The target is a mannan-binding lectin from Aliamphritea, possibly a single domain of the full protein.

Target sequence: MSSYKVSLPAGPIWNQADAEKKAPMIAAAHQGVWTGVWNTVVEGKMSVVEVELSGNQQGENELVTTVPAGPLWSDDEAQEIGPVLAASYGAEFTGRWESVVQGEMSIIEIRYVF

Starting minibinder: DEIERLLEQLRSILRQAGVSEEKRREIFENIEKVIKYYSKYYVIVILKNILSIYRFIIKLKNQ

Here is the predicted structure of the unmutated complex.
């Protein structure tokens, strides 16, 4: 099974020790593994962590995975934004979402049929 | 501009993945909404992730 790497928004990460604490949790929420790479993209506001994913292939031509959606505060917001974000990926929003860093980062589940 | 560069890469990767012209139009229409909704930095993250996933899909199709 092949794998791929994505950069996942993690909210603020202040230093290496903070990254070591936060990045594995974010990776696990996406069912992936942190590669050990991180960097800050907006000082004090947003850092990204690099995560290796294999996807959850559910048959020969179907892939289900999660992608970051920024902070989502309610199901109403998730159901409004999720379909647009999923379509940007060329996928369908499954309706499933969760906050992985409360008030900072949520994920949505998307499904590809290819 | 980084976003424009990523958009051109995305056009190329989507063709390579066999994504139809109509589906590509839909993708870019929704990307325009994403650009208006998210910060410029977050858009760059989103675009890089889309590219990474389609590179993966191409690998799956070639197995």
């Amino acid at each position: 099974m092949s794998s791929y790497k994505v950069s996942l928004p993690a909210g603020p990460i202040w230093n290496q020790a903070d990254a070591e604490k936060k990045a594995p949790m974010i990776a696990a929420a996406h069912q992936g593994v942190w590669t050990g790479v991180w960097n800050t993209v907006v000082e004090g506001k947003m850092s990204v962590v690099e995560v290796e994913l294999s996807g959850n292939q559910q048959g020969e031509n179907e892939l289900v995975t999660t992608v970051p959606a920024g902070p989502l505060w309610s199901d109403d917001e998730a159901q409004e934004i999720g379909p647009v974000l999923a379509a940007s990926y060329g996928a369908e929003f499954t309706g499933r979402w969760e906050s992985v860093v409360q008030g900072e980062m949520s994920i949505i589940e998307i499904r590809y049929v290819f | 501009d980084e976003i424009e560069r990523l958009l051109e890469q995305l056009r190329s990767i989507l063709r390579q993945a066999g994504v139809s012209e109509e589906k590509r139009r839909e993708i870019f229409e929704n990307i325009e909404k994403v650009i208006k909704y998210y910060s410029k930095y977050y858009v760059i993250v989103i675009l890089k992730n889309i590219l990474s996933i389609y590179r993966f899909i191409i690998k799956l199709k070639n197995q």

All structures and effects on binding here come from computer modelling, and none has been measured.

The first step is N49H, in the binder's third helix, and it brings a large predicted gain. Asn49 rests against the target's Val6 and Tyr89 and hydrogen-bonds to the backbone of Ser7. Histidine gives up that bond for one to Tyr89, keeps the old packing and also reaches the target's Leu8 and Val67. Its flat ring probably fills this mostly hydrophobic spot better while still offering a polar partner to the tyrosine. The binder's Ile46 loses touch with target Leu85, and its Ser52 loses a hydrogen bond to the backbone of target Lys5, but the trade is favorable. This design becomes the current lead.

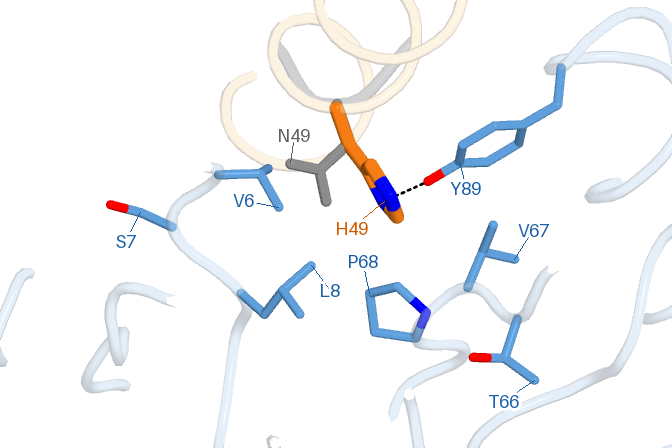
N49H near the target's Val6, Ser7, Leu8, Val67 and Tyr89, with the old side chain in gray, the new one in orange and target residues in blue. Each close-up shows one of several predicted models, with close polar atoms joined by dashes; the discussion ignores those that don't recur across predictions.

Next comes Y42M, earlier in the same helix, and computed binding goes up sharply. Tyr42 spreads across the target's Pro9, Met46, Ala69, Gly70 and Met105, with hydrogen bonds to the backbone of Ala69 and Gly70. Methionine makes no such bonds and settles against Pro9, Pro68 and Ala69. Meanwhile, binder Ile46 regains target Leu85, and binder Tyr41 picks up target Val41. A flexible, nonpolar chain may fit among the prolines more easily than a rigid ring, letting the helix seat better. Met42 joins His49 in the current lead.

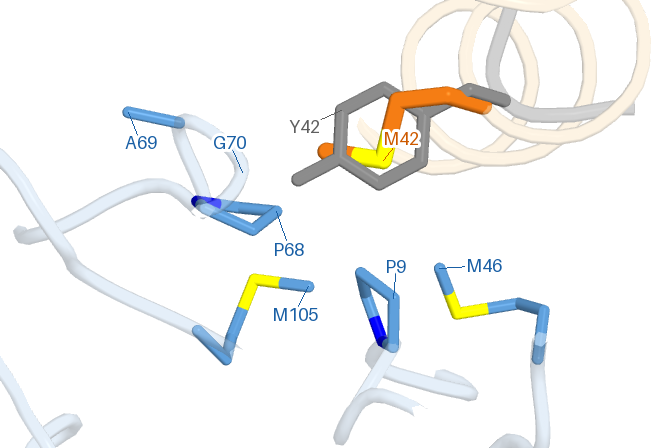
Y42M with the target's Pro9, Met46, Pro68, Ala69, Gly70 and Met105.

With Y54F, further along the third helix, predicted affinity is essentially unchanged. Removing the hydroxyl costs a hydrogen bond to the backbone of the target's Tyr89, but the ring still lies against Tyr89 and Tyr112. The packing seems to be the useful part of this residue. The current lead keeps Tyr54.

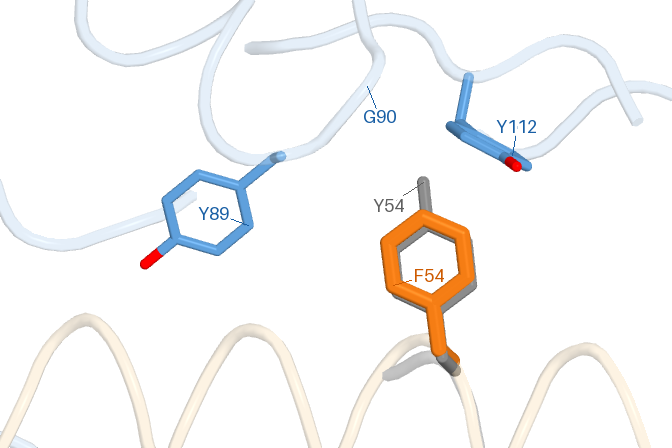
Y54F beside the target's Tyr89, Gly90 and Tyr112.

I50Y, also in the third helix, makes the modelled interaction much weaker. Ile50 sits against the target's Ser88 and Tyr89. Tyrosine touches both and even adds a hydrogen bond to the Ser88 backbone. However, Asn30 and Ile31 in the binder's second helix lose their backbone hydrogen bonds to Ser88, and binder Ile27 loses contact with it too. The ring likely crowds the place where that helix meets the target, so the change is dropped.

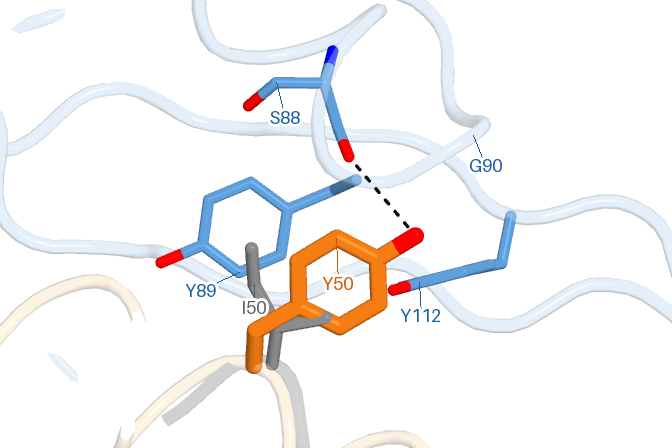
I50Y among the target's Ser88, Tyr89, Gly90 and Tyr112.

The next step, K33L in the second helix, leaves computed binding about where it was. Lysine and leucine both lean on the target's Val84. The hydrocarbon part of lysine presumably covers that valine well enough already, and its charge seems to matter little. Lys33 stays.

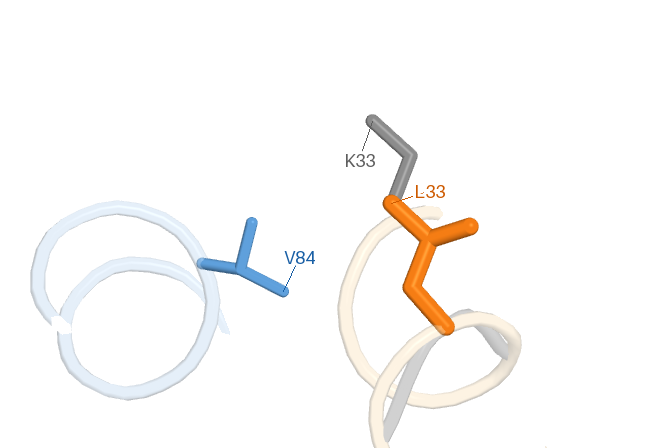
K33L next to the target's Val84.

Back in the third helix, S52I gives no clear predicted gain or loss. Ser52 touches the target's Tyr4, and isoleucine extends the contact to Val6 on the same strand. There is evidently room for a moderate hydrophobic group here, but the extra packing earns nothing, and the current lead retains serine.

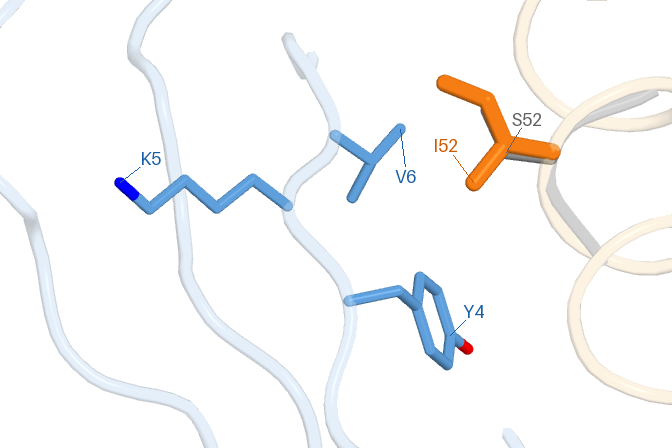
S52I along the target's Tyr4, Lys5 and Val6.

For L60Y, near the binder's C-terminus, predicted affinity decreases steeply. Both leucine and tyrosine only graze the target's Gln57, so the local contacts do not explain the result. Further away, binder His49 loses target Leu8 and binder Ser52 loses target Tyr4, which may reflect a shift of the third helix. The change is set aside.

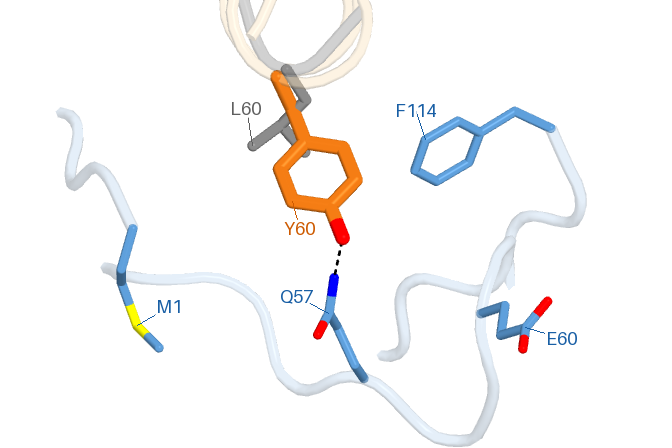
L60Y with the target's Met1, Gln57, Glu60 and Phe114.

I50V has little effect on the modelled interaction. Valine, one carbon shorter than isoleucine, no longer reaches the target's Ser88 but stays against Tyr89. The second helix keeps its hydrogen bonds to Ser88, so a smaller side chain with the same branching appears to be tolerated. Ile50 remains in the current lead.

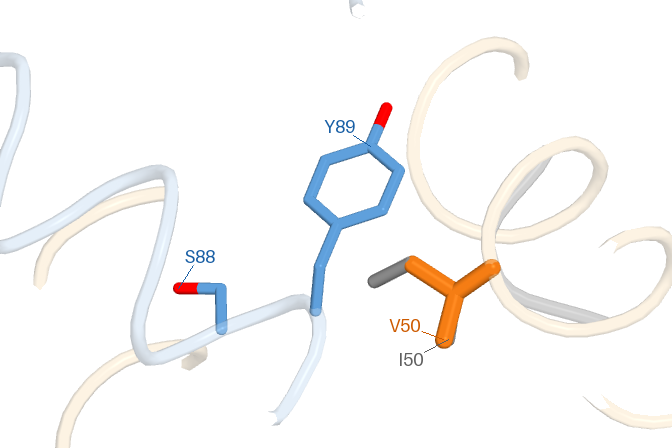
I50V beside the target's Ser88 and Tyr89.

At the same position, I50L produces a large predicted loss. Like valine, leucine touches only the target's Tyr89. This time, though, binder Asn30 and Ile31 lose their backbone hydrogen bonds to target Ser88, and binder His49 loses its bond to Tyr89. Leucine is the same size as isoleucine but branches one carbon further from the backbone, as tyrosine does. Taken together, the variants suggest that this site needs a compact, beta-branched shape, with bulk further out disturbing the neighbors. Leucine is not kept.

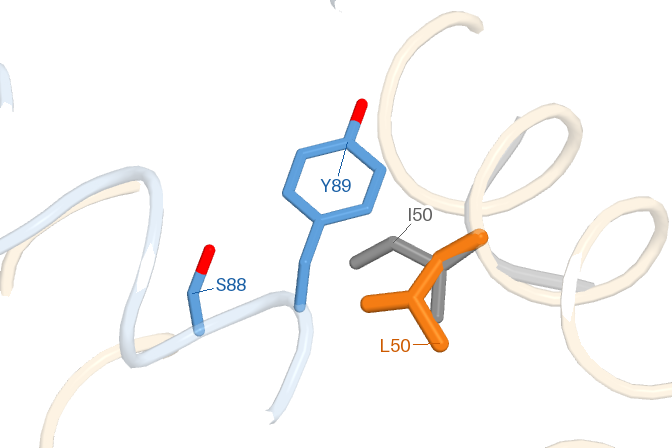
I50L beside the target's Ser88 and Tyr89.

One helical turn along, I53V leaves predicted affinity roughly level. Ile53 contacts the target's Tyr89 and Tyr112, while valine holds on to Tyr112 alone. Other binder residues still cover Tyr89, which may be why the shorter chain is tolerated. The current lead stays as it is.

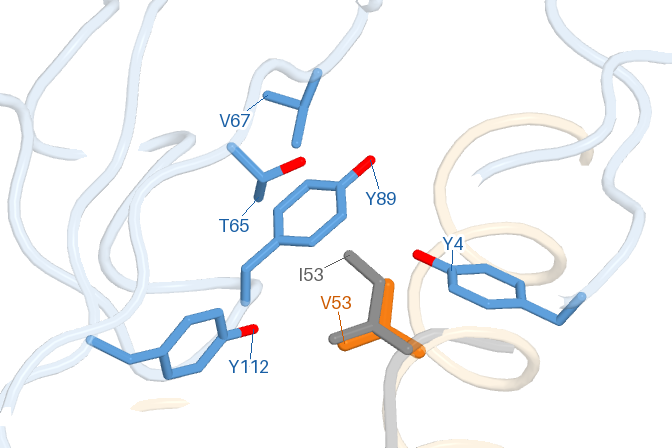
I53V among the target's Tyr4, Val67, Tyr89 and Tyr112.

Y38S alters the loop between the binder's second and third helices, and computed binding goes down a long way. Tyr38 hydrogen-bonds to the backbone of the target's Ala69 and nestles against Ala69 and Ile81. Serine has a hydroxyl too, but it is much shorter and makes no lasting contact. The second helix also loosens, with Ile27, Val34 and Tyr37 losing their links to the target's Ser88, Leu85 and Glu77, respectively. That pattern suggests the tyrosine anchors this end of the binder, and it is retained.

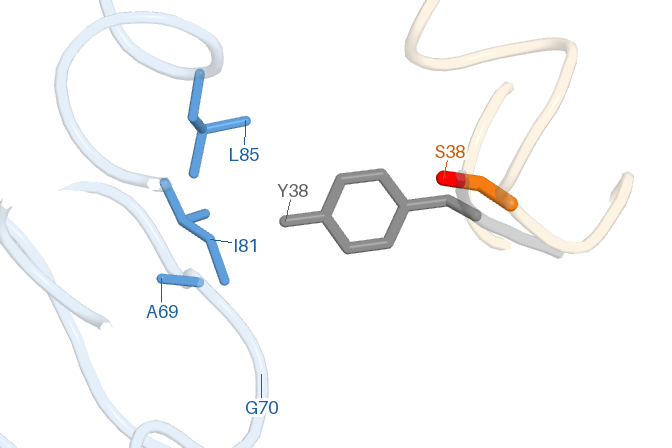
Y38S with the target's Ala69, Gly70, Ile81 and Leu85.

Y38H puts a different ring in that loop, and the modelled interaction gets weaker, though less severely than with serine. Histidine just brushes the target's Ala69, without the hydrogen bond or the Ile81 contact. It is probably too short and too polar to bridge those residues as tyrosine does. Since both replacements lose the packing and the bond together, their separate contributions are unknown. The current lead keeps Tyr38.

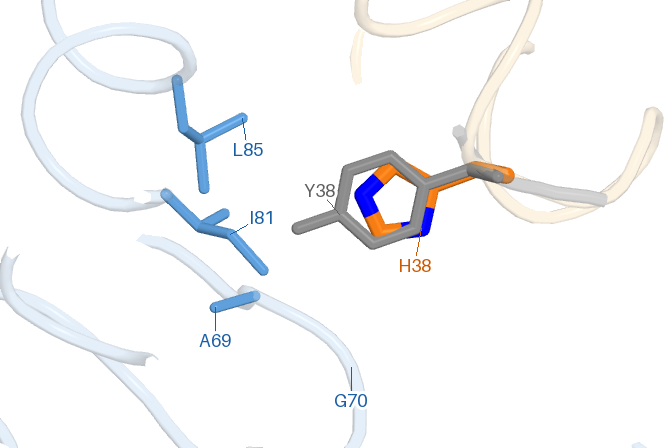
Y38H with the target's Ala69, Gly70, Ile81 and Leu85.

The following step is H49Q, and predicted affinity decreases markedly. Glutamine stays against the target's Val67 and Tyr89 and adds Pro68, but it loses Val6, Leu8 and the hydrogen bond to Tyr89. The binder's Met42 also comes away from target Pro9 and Ala69. Both amides, asparagine and glutamine, fall well short of histidine here, which points to the ring's shape and the placement of its nitrogens more than to polarity alone. His49 stays.

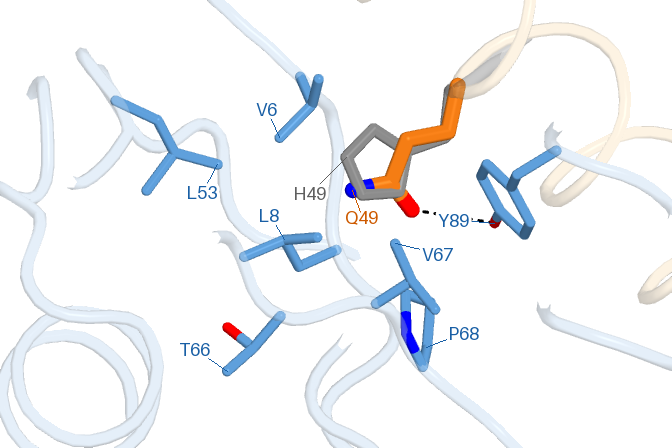
H49Q among the target's Val6, Leu8, Val67, Pro68 and Tyr89.

With L60V, the result is a predicted loss. A faint contact with the target's Gln57 gives way to an equally faint one with Ser2, which again explains little. Leucine favors helices more than either valine or tyrosine does, so it may help by steadying the end of the binder, though that is only a guess. The change is discarded.

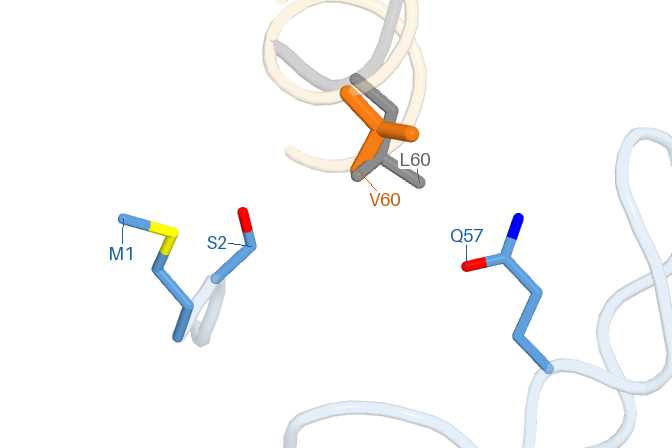
L60V near the target's Met1, Ser2 and Gln57.

S52F sends computed binding down substantially. Where serine touches the target's Tyr4, phenylalanine ends up against Ser7, and the binder sits differently. Its His49 leaves target Val6, its Met42 trades target Pro9 for Gly70, and its Tyr41 trades target Val41 for Lys45. Given that isoleucine is tolerated, the likely problem is a ring too bulky to fit beside the strand in the original arrangement. Serine remains in the current lead.

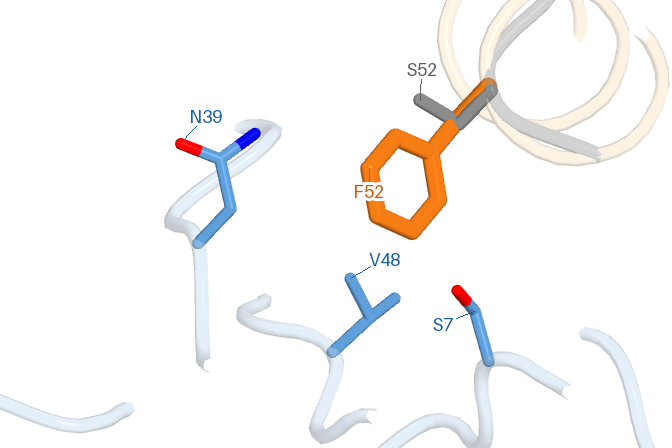
S52F with the target's Ser7, Asn39 and Val48, showing the old binder laid onto the new pose.

After Y37K, at the end of the second helix, the modelled interaction is about as strong as before. Tyr37 hydrogen-bonds to the target's Glu77 and rests on Ile81. Lysine keeps the Ile81 contact but forms no steady link to Glu77, despite their opposite charges. The hydrogen bond therefore seems dispensable, and with nothing gained, Tyr37 stays.

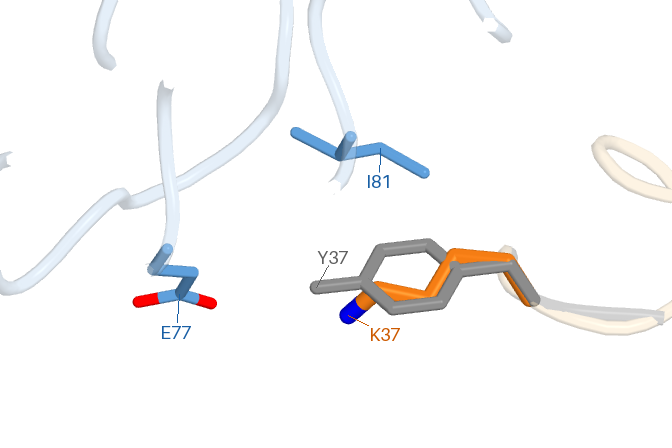
Y37K beside the target's Glu77 and Ile81.

V45I adds one carbon to a side chain in the third helix, and predicted affinity increases. In the current lead, Val45 touches only the target's Pro9, whereas isoleucine reaches both Pro9 and Val48. The extra carbon plausibly fills a small hydrophobic gap while preserving the branched shape. Elsewhere, binder Phe56 gains target Ser3 and binder Tyr41 lets go of target Val41. Ile45 is carried forward with His49 and Met42 as the current lead.

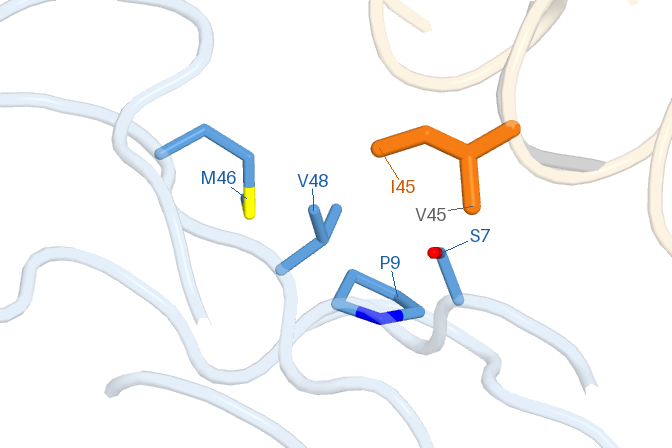
V45I with the target's Ser7, Pro9, Met46 and Val48.

I45W enlarges that residue further, and computed binding goes down. Tryptophan hydrogen-bonds to the backbone of the target's Ser7 and lies against Leu8, Pro9 and Pro68, but it gives up Val48. Binder His49 also loses target Val6 and Leu8, and binder Ser52 loses target Tyr4. The indole seems to make its contacts at the expense of the histidine one turn away. The current lead keeps Ile45.

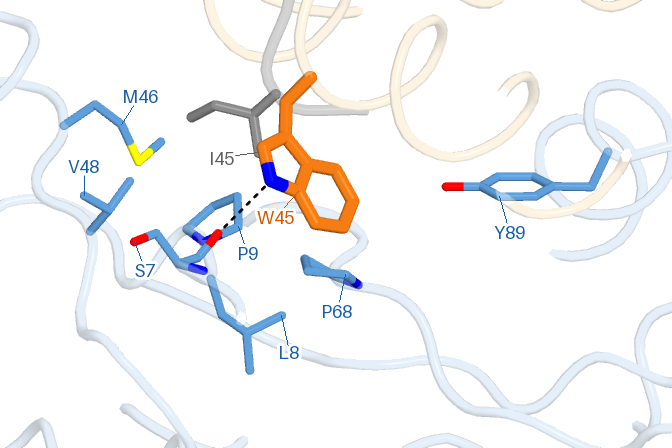
I45W among the target's Ser7, Leu8, Pro9, Val48 and Pro68.

Y54F is tried again, now with Ile45 present, and predicted affinity holds about steady. As before, the hydrogen bond to the backbone of the target's Tyr89 disappears while the ring stays against Tyr89 and Tyr112. The repeat supports the idea that the hydroxyl contributes little, and Tyr54 is left in place.

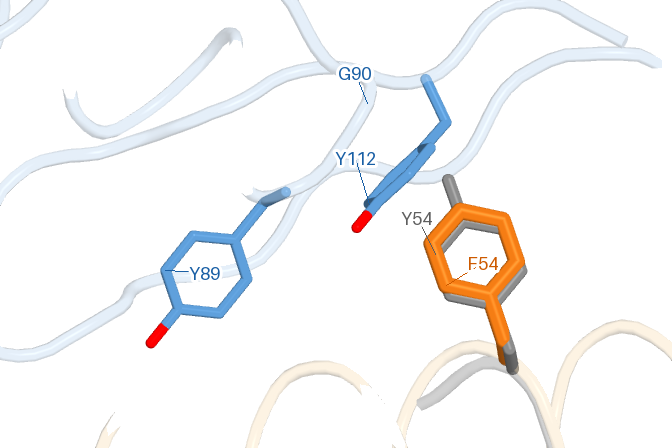
Y54F in the Ile45 design, beside the target's Tyr89, Gly90 and Tyr112.

The best design overall carries N49H, Y42M and V45I, all in the third helix. Its predicted binding is much stronger than that of the starting design, and its interface is modelled with confidence.

Final sequence: DEIERLLEQLRSILRQAGVSEEKRREIFENIEKVIKYYSKYMVIIILKHILSIYRFIIKLKNQ

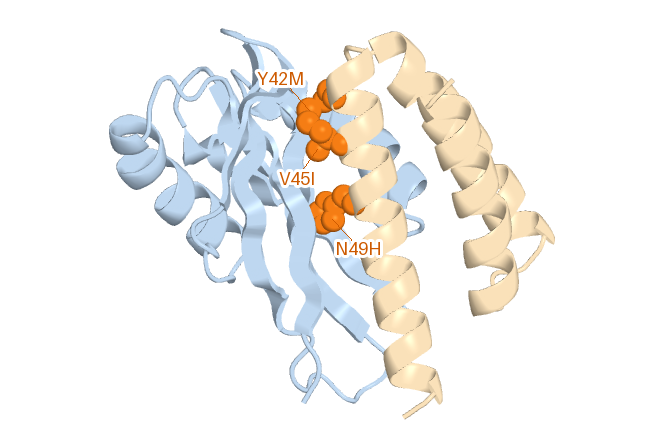
The whole final complex, with the target in pale blue, the binder in pale orange and the side chains that differ from the start as orange spheres.

For this target, the predictions favor a binder whose third helix fits closely against a largely hydrophobic surface. They favor histidine at binder position 49, set among the target's Val6, Leu8, Val67 and Tyr89 and hydrogen-bonded to that tyrosine. Methionine is preferred at binder position 42, against target Pro9 and Pro68, and isoleucine at 45, against target Pro9 and Val48. Binder position 38 does best with tyrosine bridging target Ala69 and Ile81. Position 50 suits isoleucine or valine, which touch target Tyr89 while leaving the second helix bonded to target Ser88. Leucine is favored at binder position 60, for reasons the contacts leave unclear.

There is more freedom at binder positions 33 (lysine or leucine), 37 (tyrosine or lysine), 52 (serine or isoleucine), 53 (isoleucine or valine) and 54 (tyrosine or phenylalanine). The predictions argue against large aromatic rings at 42, 45, 50 and 52, leucine at 50, amides at 49, and serine or histidine at 38. They also caution against chasing a new hydrogen bond or contact if it displaces the neighboring residues from the target's Ser88, Val6 or Leu8.